Engineer: What surface does this nanobody cover? The target is homoserine O-acetyltransferase from Liquorilactobacillus, possibly just one domain of it.

Target sequence: MKQKLLILNLMPNKLETEKQLNYVFKNNNENLEKTYIYLGTHHFKSIQPQSVKERYRSFKEIKFDYYDGLIVTGAPIEHIPFTEVDYWVEFKQLIEWTKKHCKKALLLCWAAQAGMYCIAKVPKRVCKEKLFGIYELTTYTTQHVLLQGMDDNICMPFSRYSTNEAKDLKPEKFNIIANSSIAGPTIIETKDRQFTFITGHPEYETQTLDQEYQRDLSKKRKIKQPVNYYTGCGNKVINTWSGYSQQLFQNWLGTL

Starting nanobody: QVQLVESGGALVQPGGSLRLSCAASGRTISDYNMRWYRQAPGKEREWVAYIYPRDGLTLYEDSVKGRFTISRDDARNTVYLQMNSLKPEDTAVYYCAAQEVTPSEIILYWGQGTQVTVSS

Folding the sequences together gives this model.
């Protein structure tokens, strides 16, 4: 039987994010029954393709079912206090619902920060400058199931204006699996291991940070080049992270 | 597999200082999350301080921040807890713990404990 995976996709470009997720799922796609959802109180500004409208279901439509896993994507709203997000109440309801209706949950970037706030009031802190680039992670054990098959050189893309601090992640509630001296805690789980939080963008493709950089430059926004991303003297990119990302997702899917 | 032996517990006056040691054997601590806990009479065991391997990230329970310092000496396979400005409420049995993560569970290995008493 295929594993039932629920995906709350909060990103504005639905198809781009689906492509990114399918890439990191790799061969596991064949073993997944994926259900994409939206929150009914989320007021999307962008027009979505017909295929998205036909496939995406509301949280209310599926909330009586049980799922093996939940993935929640990031969202481009780090500058807004959590309680002021239009779908915040429904998001909180989904996090509480998940405890009894999903075996495991994986929350990415904004959703990681929002989920930790829902569970334990972990504050986010707005950065003066964008955290932007590829950062190496310090992993604290090679024996953790999420890190199986990886060496010590794990790295991950980051693109966010907010961060969490390790001091706010109380050991009674959370276990920090990986950290960056620059990006802060990067892979965190709840003590019961039901929720996994990844504060970066392991699903980003080779060109994604370049596209964000060029977009912001074209809009004359103040932005620096992504760190550790471009090679040498040019605009060439060597993808150093996707192999780790695929392994990380494979390991997480193996826990369902 | 890892065995932990605490030492350094003593009777000390309020305001005093004490250094606890946790000697590990059977395995090296270089890859372990090492912790100190304490348990006062009639109370639940509570977390005091964490030190992570590799980058040395430390976390402290609020009541001990600024007074206690956890450190590790991987070459001697030993973890320390430096306790300064001790108060009567710090009186407890102090336990060293090592965290092992397996695919299915998180396991804490405990030392036997060492008694710290803060009293005039």
């Amino acid at each position: 039987m295929k594993q039932k995976l629920l995906i709350l996709n909060l990103m504005p470009n639905k198809l781009e994010t689906e492509k990114q997720l399918n890439y990191v799922f790799k061969n596991n796609n064949e073993n997944l029954e994926k259900t994409y959802i939206y929150l009914g109180t989320h007021h999307f500004k962008s027009i979505q393709p017909q295929s998205v409208k036909e496939r995406y279901r509301s949280f209310k439509e599926i909330k009586f079912d049980y799922y093996d896993g939940l993935i929640v994507t990031g969202a481009p709203i780090e500058h807004i206090p959590f309680t002021e997000v239009d779908y915040w109440v429904e998001f909180k309801q989904l996090i509480e619902w998940t405890k009894k209706h999903c075996k495991k949950a994986l929350l990415l970037c904004w959703a990681a920060q929002a989920g930790m706030y829902c569970i334990a009031k972990v504050p986010k802190r707005v950065c003066k400058e964008k955290l932007f680039g590829i950062y190496e992670l310090t992993t604290y054990t090679t024996q953790h199931v999420l890190l199986q098959g990886m060496d010590d050189n794990i790295c991950m893309p980051f693109s966010r204006y907010s961060t969490n601090e390790a001091k706010d992640l109380k050991p009674e509630k959370f276990n920090i699996i990986a950290n960056s001296s620059i990006a802060g805690p990067t892979i965190i789980e709840t003590k019961d291991r039901q929720f996994t939080f990844i504060t970066g963008h392991p699903e980003y493709e080779t060109q994604t940070l370049d596209q964000e950089y060029q977009r912001d430059l074209s809009k004359k926004r103040k932005i620096k080049q992504p760190v550790n991303y471009y090679t040498g003297c040019g605009n060439k990119v060597i993808n150093t992270w996707s192999g780790y990302s695929q392994q990380l997702f494979q390991n997480w899917l193996g826990t369902l | 597999q890892v065995q932990l032996v605490e030492s350094g517990g003593a009777l000390v006056q309020p305001g005093g200082s004490l250094r606890l040691s946790c000697a590990a054997s059977g395995r090296t601590i270089s890859d372990y999350n090492m912790r100190w806990y304490r348990q006062a009479p009639g109370k639940e065991r509570e977390w005091v301080a964490y030190i992570y391997p590799r980058d040395g990230l430390t976390l402290y329970e609020d009541s001990v921040k600024g007074r206690f310092t956890i450190s590790r000496d991987d070459a001697r396979n030993t973890v320390y807890l430096q306790m300064n400005s001790l108060k009567p409420e710090d009186t407890a049995v102090y336990y060293c713990a090592a965290q092992e993560v397996t695919p299915s569970e998180i396991i804490l290995y405990w030392g036997q404990g060492t008694q710290v008493t803060v009293s005039s």

Analyst: It covers a patch made mostly of loops, including target residues T138 to T141, K170, P171 and R193, plus N175 and I176 on a strand. Numbering is sequential along each chain, with no antibody scheme. Every structure and binding effect here is computed, not measured.

Engineer: The starting nanobody is our reference until something beats it. The first step is Y to W at position 52 in CDR2, where tyrosine rests against target Y140 and I176. What happens?

Analyst: The mutation is predicted to impair binding greatly. No reliable bound arrangement emerges, perhaps because the double ring is too bulky.

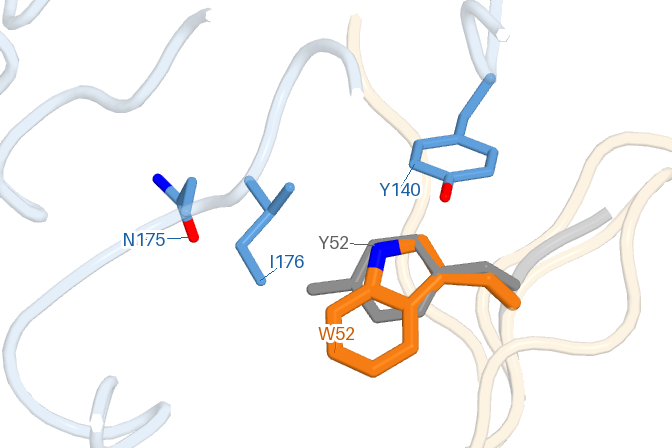
Y to W at position 52, with the old side chain gray, the new one orange, and target Y140, N175 and I176 blue. Throughout, dashed lines are the polar contacts of just the one model drawn; the text follows the consensus of the predictions, so the two can differ.

Engineer: What about P to Q at position 53 in CDR2? Proline touches target Y140.

Analyst: That is predicted to impair binding severely. The nanobody cannot be placed with confidence; a flexible, polar side chain may be a poor partner for that ring.

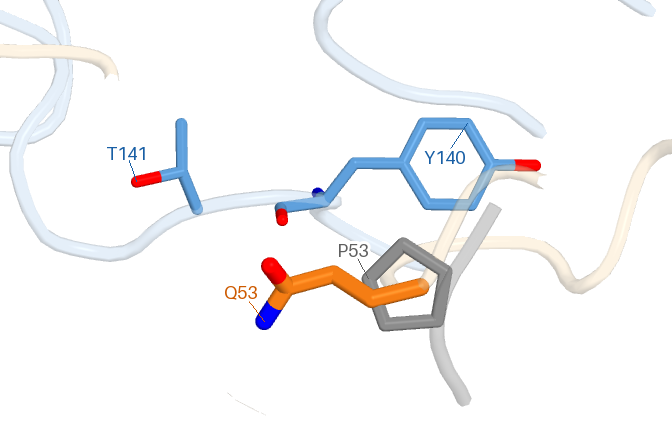
P to Q at position 53, overlaid on the reference pose, near target Y140 and T141.

Engineer: And Y to L at position 52, replacing the ring against target Y140 and I176?

Analyst: This is predicted to improve binding and becomes the reference. Leucine keeps only the Y140 contact, so the contacts don't explain the gain. The site may prefer a wholly nonpolar side chain.

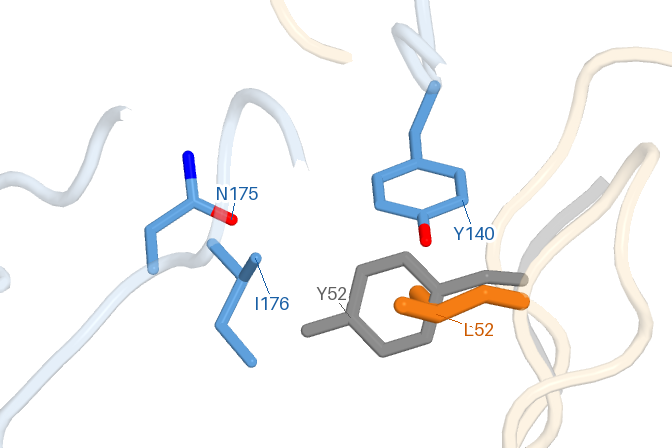
Y to L at position 52, beside target Y140, N175 and I176.

Engineer: Next come P to F at position 53 and, in CDR3, V to L at position 101 and I to E at position 106. Proline touches target Y140, valine meets T141 and H144, and isoleucine grazes N175 and E189.

Analyst: Together they are predicted to improve binding greatly, and all are kept. Binder F53 lies against target Y140 and T141. Binder L101 touches target T141 and N175, its backbone hydrogen-bonding to T141, while binder E106 forms a salt bridge with target K191. Binder N33 also gains a hydrogen bond to the target Y140 backbone. Broader packing and charge pairing probably help, but no single mutation can take the credit.

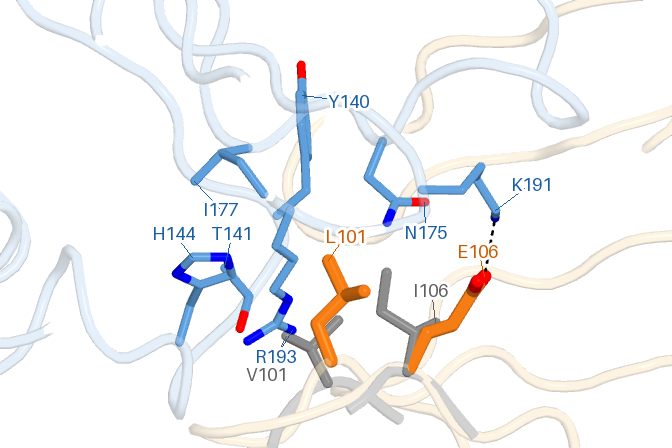
V to L at position 101 and I to E at position 106, near target T141, H144, N175 and K191.

Engineer: How does L to F at position 52 fare? Leucine contacts target Y140.

Analyst: It is predicted to improve binding, giving a new reference. Phenylalanine reaches both Y140 and I176 on the target, plausibly restoring tyrosine's packing without a hydroxyl that is costly to bury.

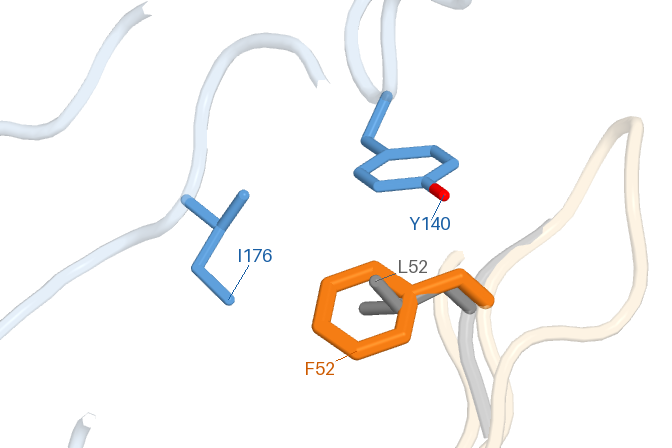
L to F at position 52, beside target Y140 and I176.

Engineer: In CDR3, glutamine hydrogen-bonds to target N175. What does Q to E at position 99 do?

Analyst: The swap is predicted to impair binding. Glutamate finds no lasting contact, possibly because it cannot donate a hydrogen bond as the amide can.

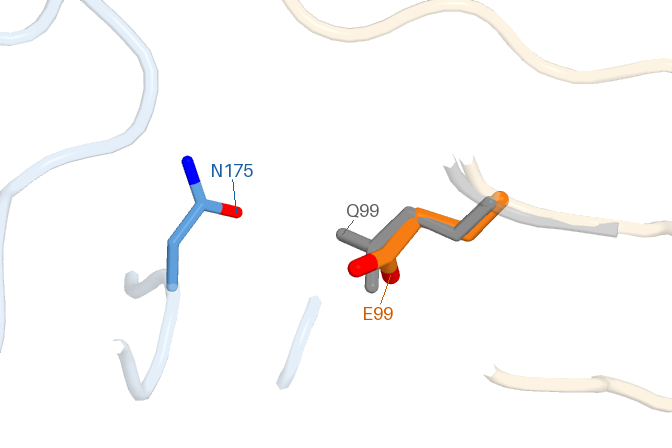
Q to E at position 99, near target N175.

Engineer: Consider R to H at position 54 in CDR2. Arginine touches target T138, hydrogen-bonds to T139 and forms a salt bridge with D152.

Analyst: Histidine is predicted to impair binding. It still meets target T138 and bonds to the T139 backbone, but is probably too short and too weakly charged to pair with D152.

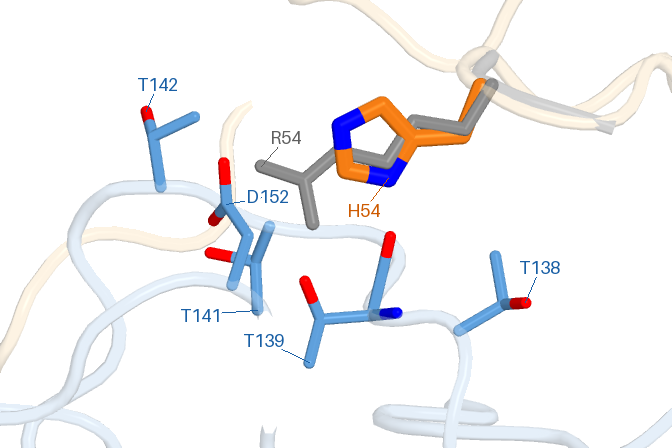
R to H at position 54, near target T138, T139 and D152.

Engineer: And R to K at position 54, starting from those same contacts?

Analyst: Binding is predicted to stay about the same, so the reference keeps arginine. Lysine retains all three target partners, including the D152 salt bridge, suggesting that a long, positive side chain is what matters.

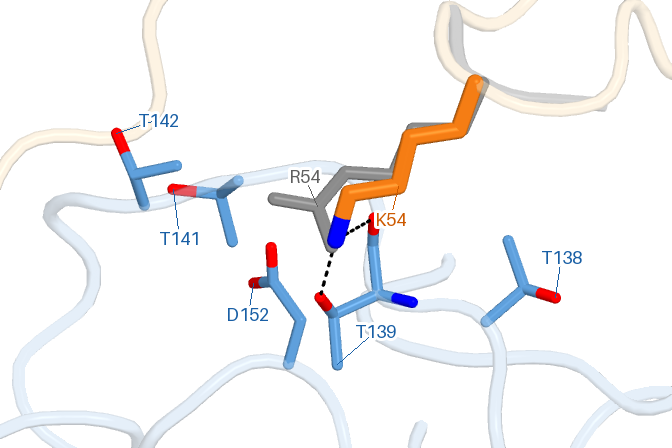
R to K at position 54, near target T138, T139 and D152.

Engineer: This step combines N to V at position 33 in CDR1, F to P at position 53 and R to Y at position 54. On the target, asparagine bonds to the Y140 backbone, phenylalanine covers Y140 and T141, and arginine engages T138, T139 and D152.

Analyst: The combination is predicted to impair binding sharply. Valine has no stable partner, proline reaches only target Y140, and tyrosine lies along T138 to Y140 without arginine's polar bonds. Binder E105 also loses its backbone hydrogen bond to target R193. Any of these losses could contribute.

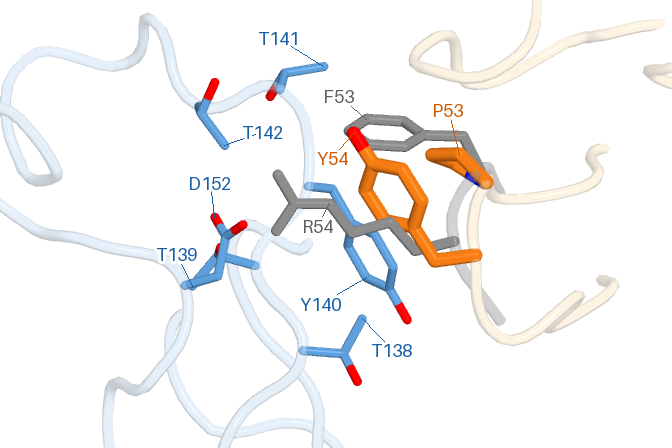
R to Y at position 54 and F to P at position 53, near target T138 to T142 and D152.

Engineer: What about Q to N at position 99, where glutamine bonds to target N175?

Analyst: Shortening the side chain is predicted to impair binding. Asparagine makes no persistent contact. Taken with glutamate, this suggests that both the amide and its reach matter.

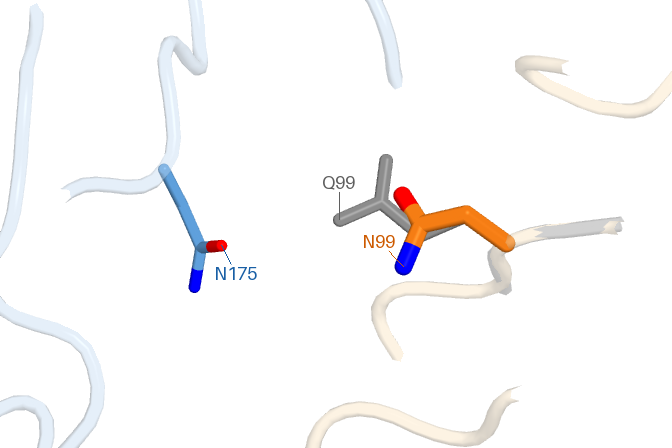
Q to N at position 99, near target N175.

Engineer: Now take N to V at position 33, L to F at position 57 in CDR2 and E to A at position 106. Asparagine bonds to the target Y140 backbone, leucine leans on Y140, and glutamate pairs with K191.

Analyst: These are predicted to impair binding greatly. Valine loses the hydrogen bond, phenylalanine meets target A166 instead, and alanine only brushes N175 and R193. The missing polar bonds may be responsible, though the effects cannot be separated.

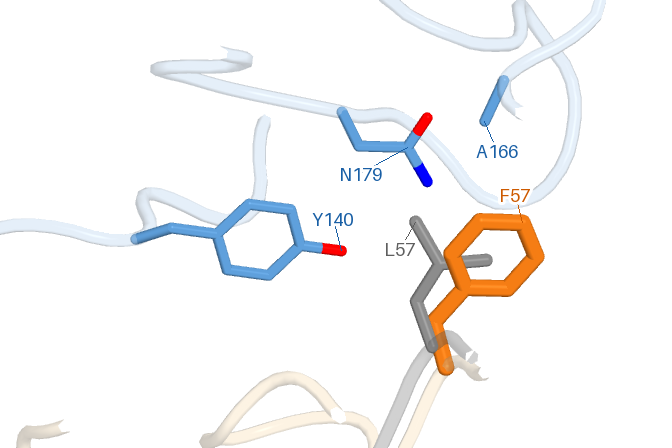
L to F at position 57, near target Y140, A166 and N179.

Engineer: How about R to K at position 54, Q to E at position 99 and L to V at position 101? Arginine engages target T138, T139 and D152, glutamine bonds to N175, and leucine holds T141 through packing and a backbone hydrogen bond.

Analyst: This set is predicted to impair binding severely. Lysine keeps the salt bridge, glutamate loses target N175, and valine touches T141 and H144 without the backbone bond. Alone, lysine is neutral and glutamate less damaging, so valine or the combination probably adds to the cost.

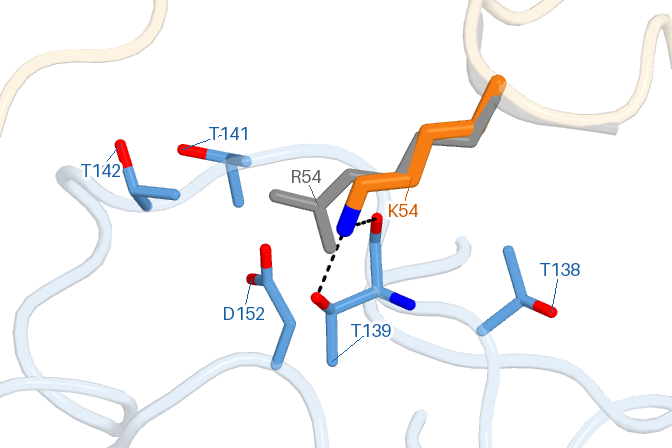
R to K at position 54, with target T138, T139 and D152.

Engineer: Next is D to R at position 55 in CDR2. Aspartate sits against target T138 and Y140 and hydrogen-bonds to Y140.

Analyst: Reversing the charge is predicted to impair binding greatly. Arginine keeps only target T138, perhaps because a long hydrogen-bond donor cannot replace a short acceptor beside Y140.

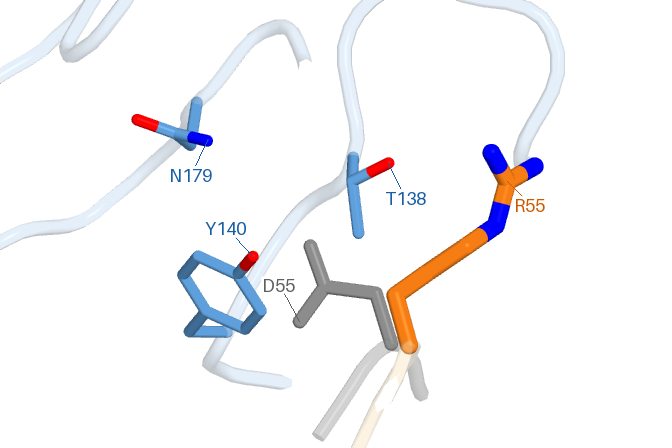
D to R at position 55, near target T138, Y140 and N179.

Engineer: What does R to Y at position 54 do alone, given arginine's contacts with target T138, T139 and D152?

Analyst: By itself it is predicted to impair binding sharply. Tyrosine rests on target T138 and Y140 with neither the hydrogen bond nor the salt bridge, and binder E105 again loses target R193. Histidine keeps a bond to target T139, which may explain its smaller penalty.

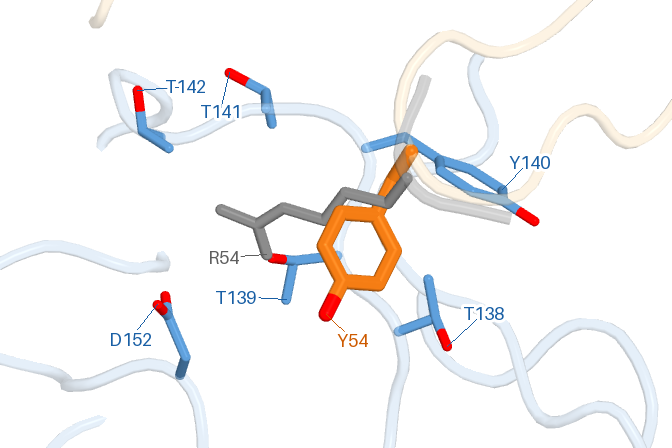
R to Y at position 54, near target T138, T139, Y140 and D152.

Engineer: And D to L at position 55, where aspartate touches target T138 and bonds to Y140?

Analyst: Leucine is predicted to impair binding severely, and no dependable pose results. It is similar in shape to aspartate, so the missing carboxylate is a likely cause.

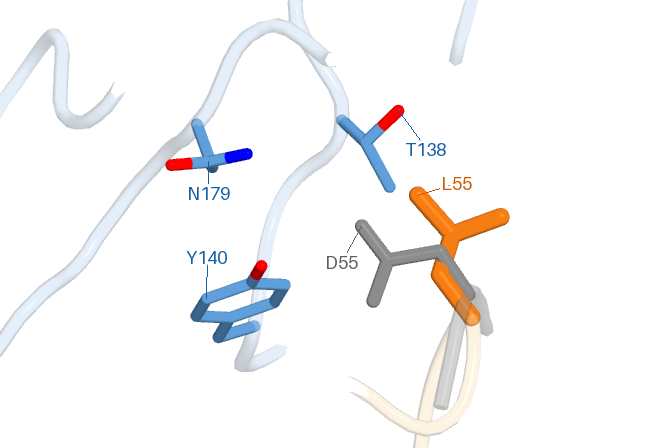
D to L at position 55, near target T138, Y140 and N179.

Engineer: From the same contacts, what about D to P at position 55?

Analyst: It is predicted to impair binding, though less than arginine or leucine. Proline only skims target Y140, and losing the hydrogen bond probably hurts. The contacts don't explain the milder cost.

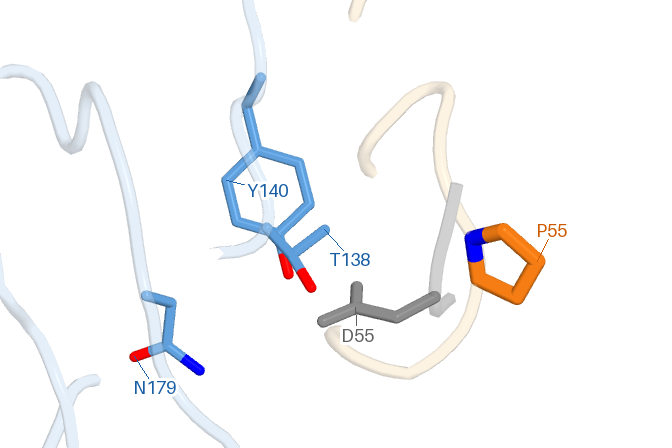
D to P at position 55, near target T138, Y140 and N179.

Engineer: What about F to W at position 52? Phenylalanine lies against target Y140 and I176.

Analyst: Tryptophan is again predicted to impair binding greatly. The nanobody has no convincing placement, consistent with a size limit here.

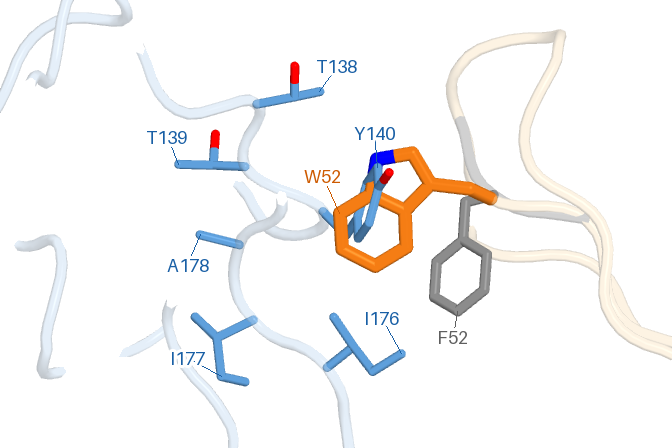
F to W at position 52, overlaid on the reference pose, near target Y140, I176 and I177.

Engineer: Which design comes out best overall?

Analyst: The reference from the fifth step, carrying F52, F53, L101 and E106. Together these mutations are predicted to improve binding greatly over the start, and the modelled interface is confident.

Final nanobody: QVQLVESGGALVQPGGSLRLSCAASGRTISDYNMRWYRQAPGKEREWVAYIFFRDGLTLYEDSVKGRFTISRDDARNTVYLQMNSLKPEDTAVYYCAAQELTPSEEILYWGQGTQVTVSS

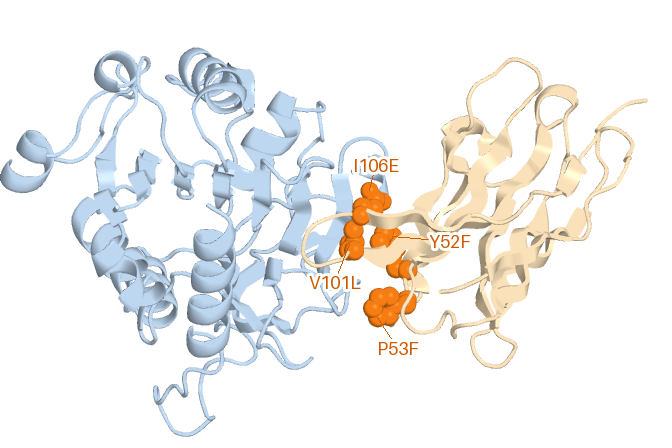
The whole final complex, with the target pale blue, the binder pale orange, and side chains that differ from the start as orange spheres.

Engineer: So what does this target want from a binder?

Analyst: The predictions favor surrounding target Y140 with CDR2 side chains: a nonpolar residue at binder position 52, preferably phenylalanine, and a hydrogen-bonding aspartate at 55. They also favor arginine or lysine at 54 to pair with target D152, and glutamine at 99 to reach target N175.

Binder F53, L101 and E106 are favored as a group, supplying packing around target T141 and a charge opposite K191. Binder N33 and L57 contact target Y140 but never change alone, so their worth is less certain. The contacts of binder W47 and Y50 with target P171 remain untested.

The predictions argue against tryptophan at 52, glutamine at 53, histidine or tyrosine at 54, arginine, leucine or proline at 55, and an acid or shorter amide at 99.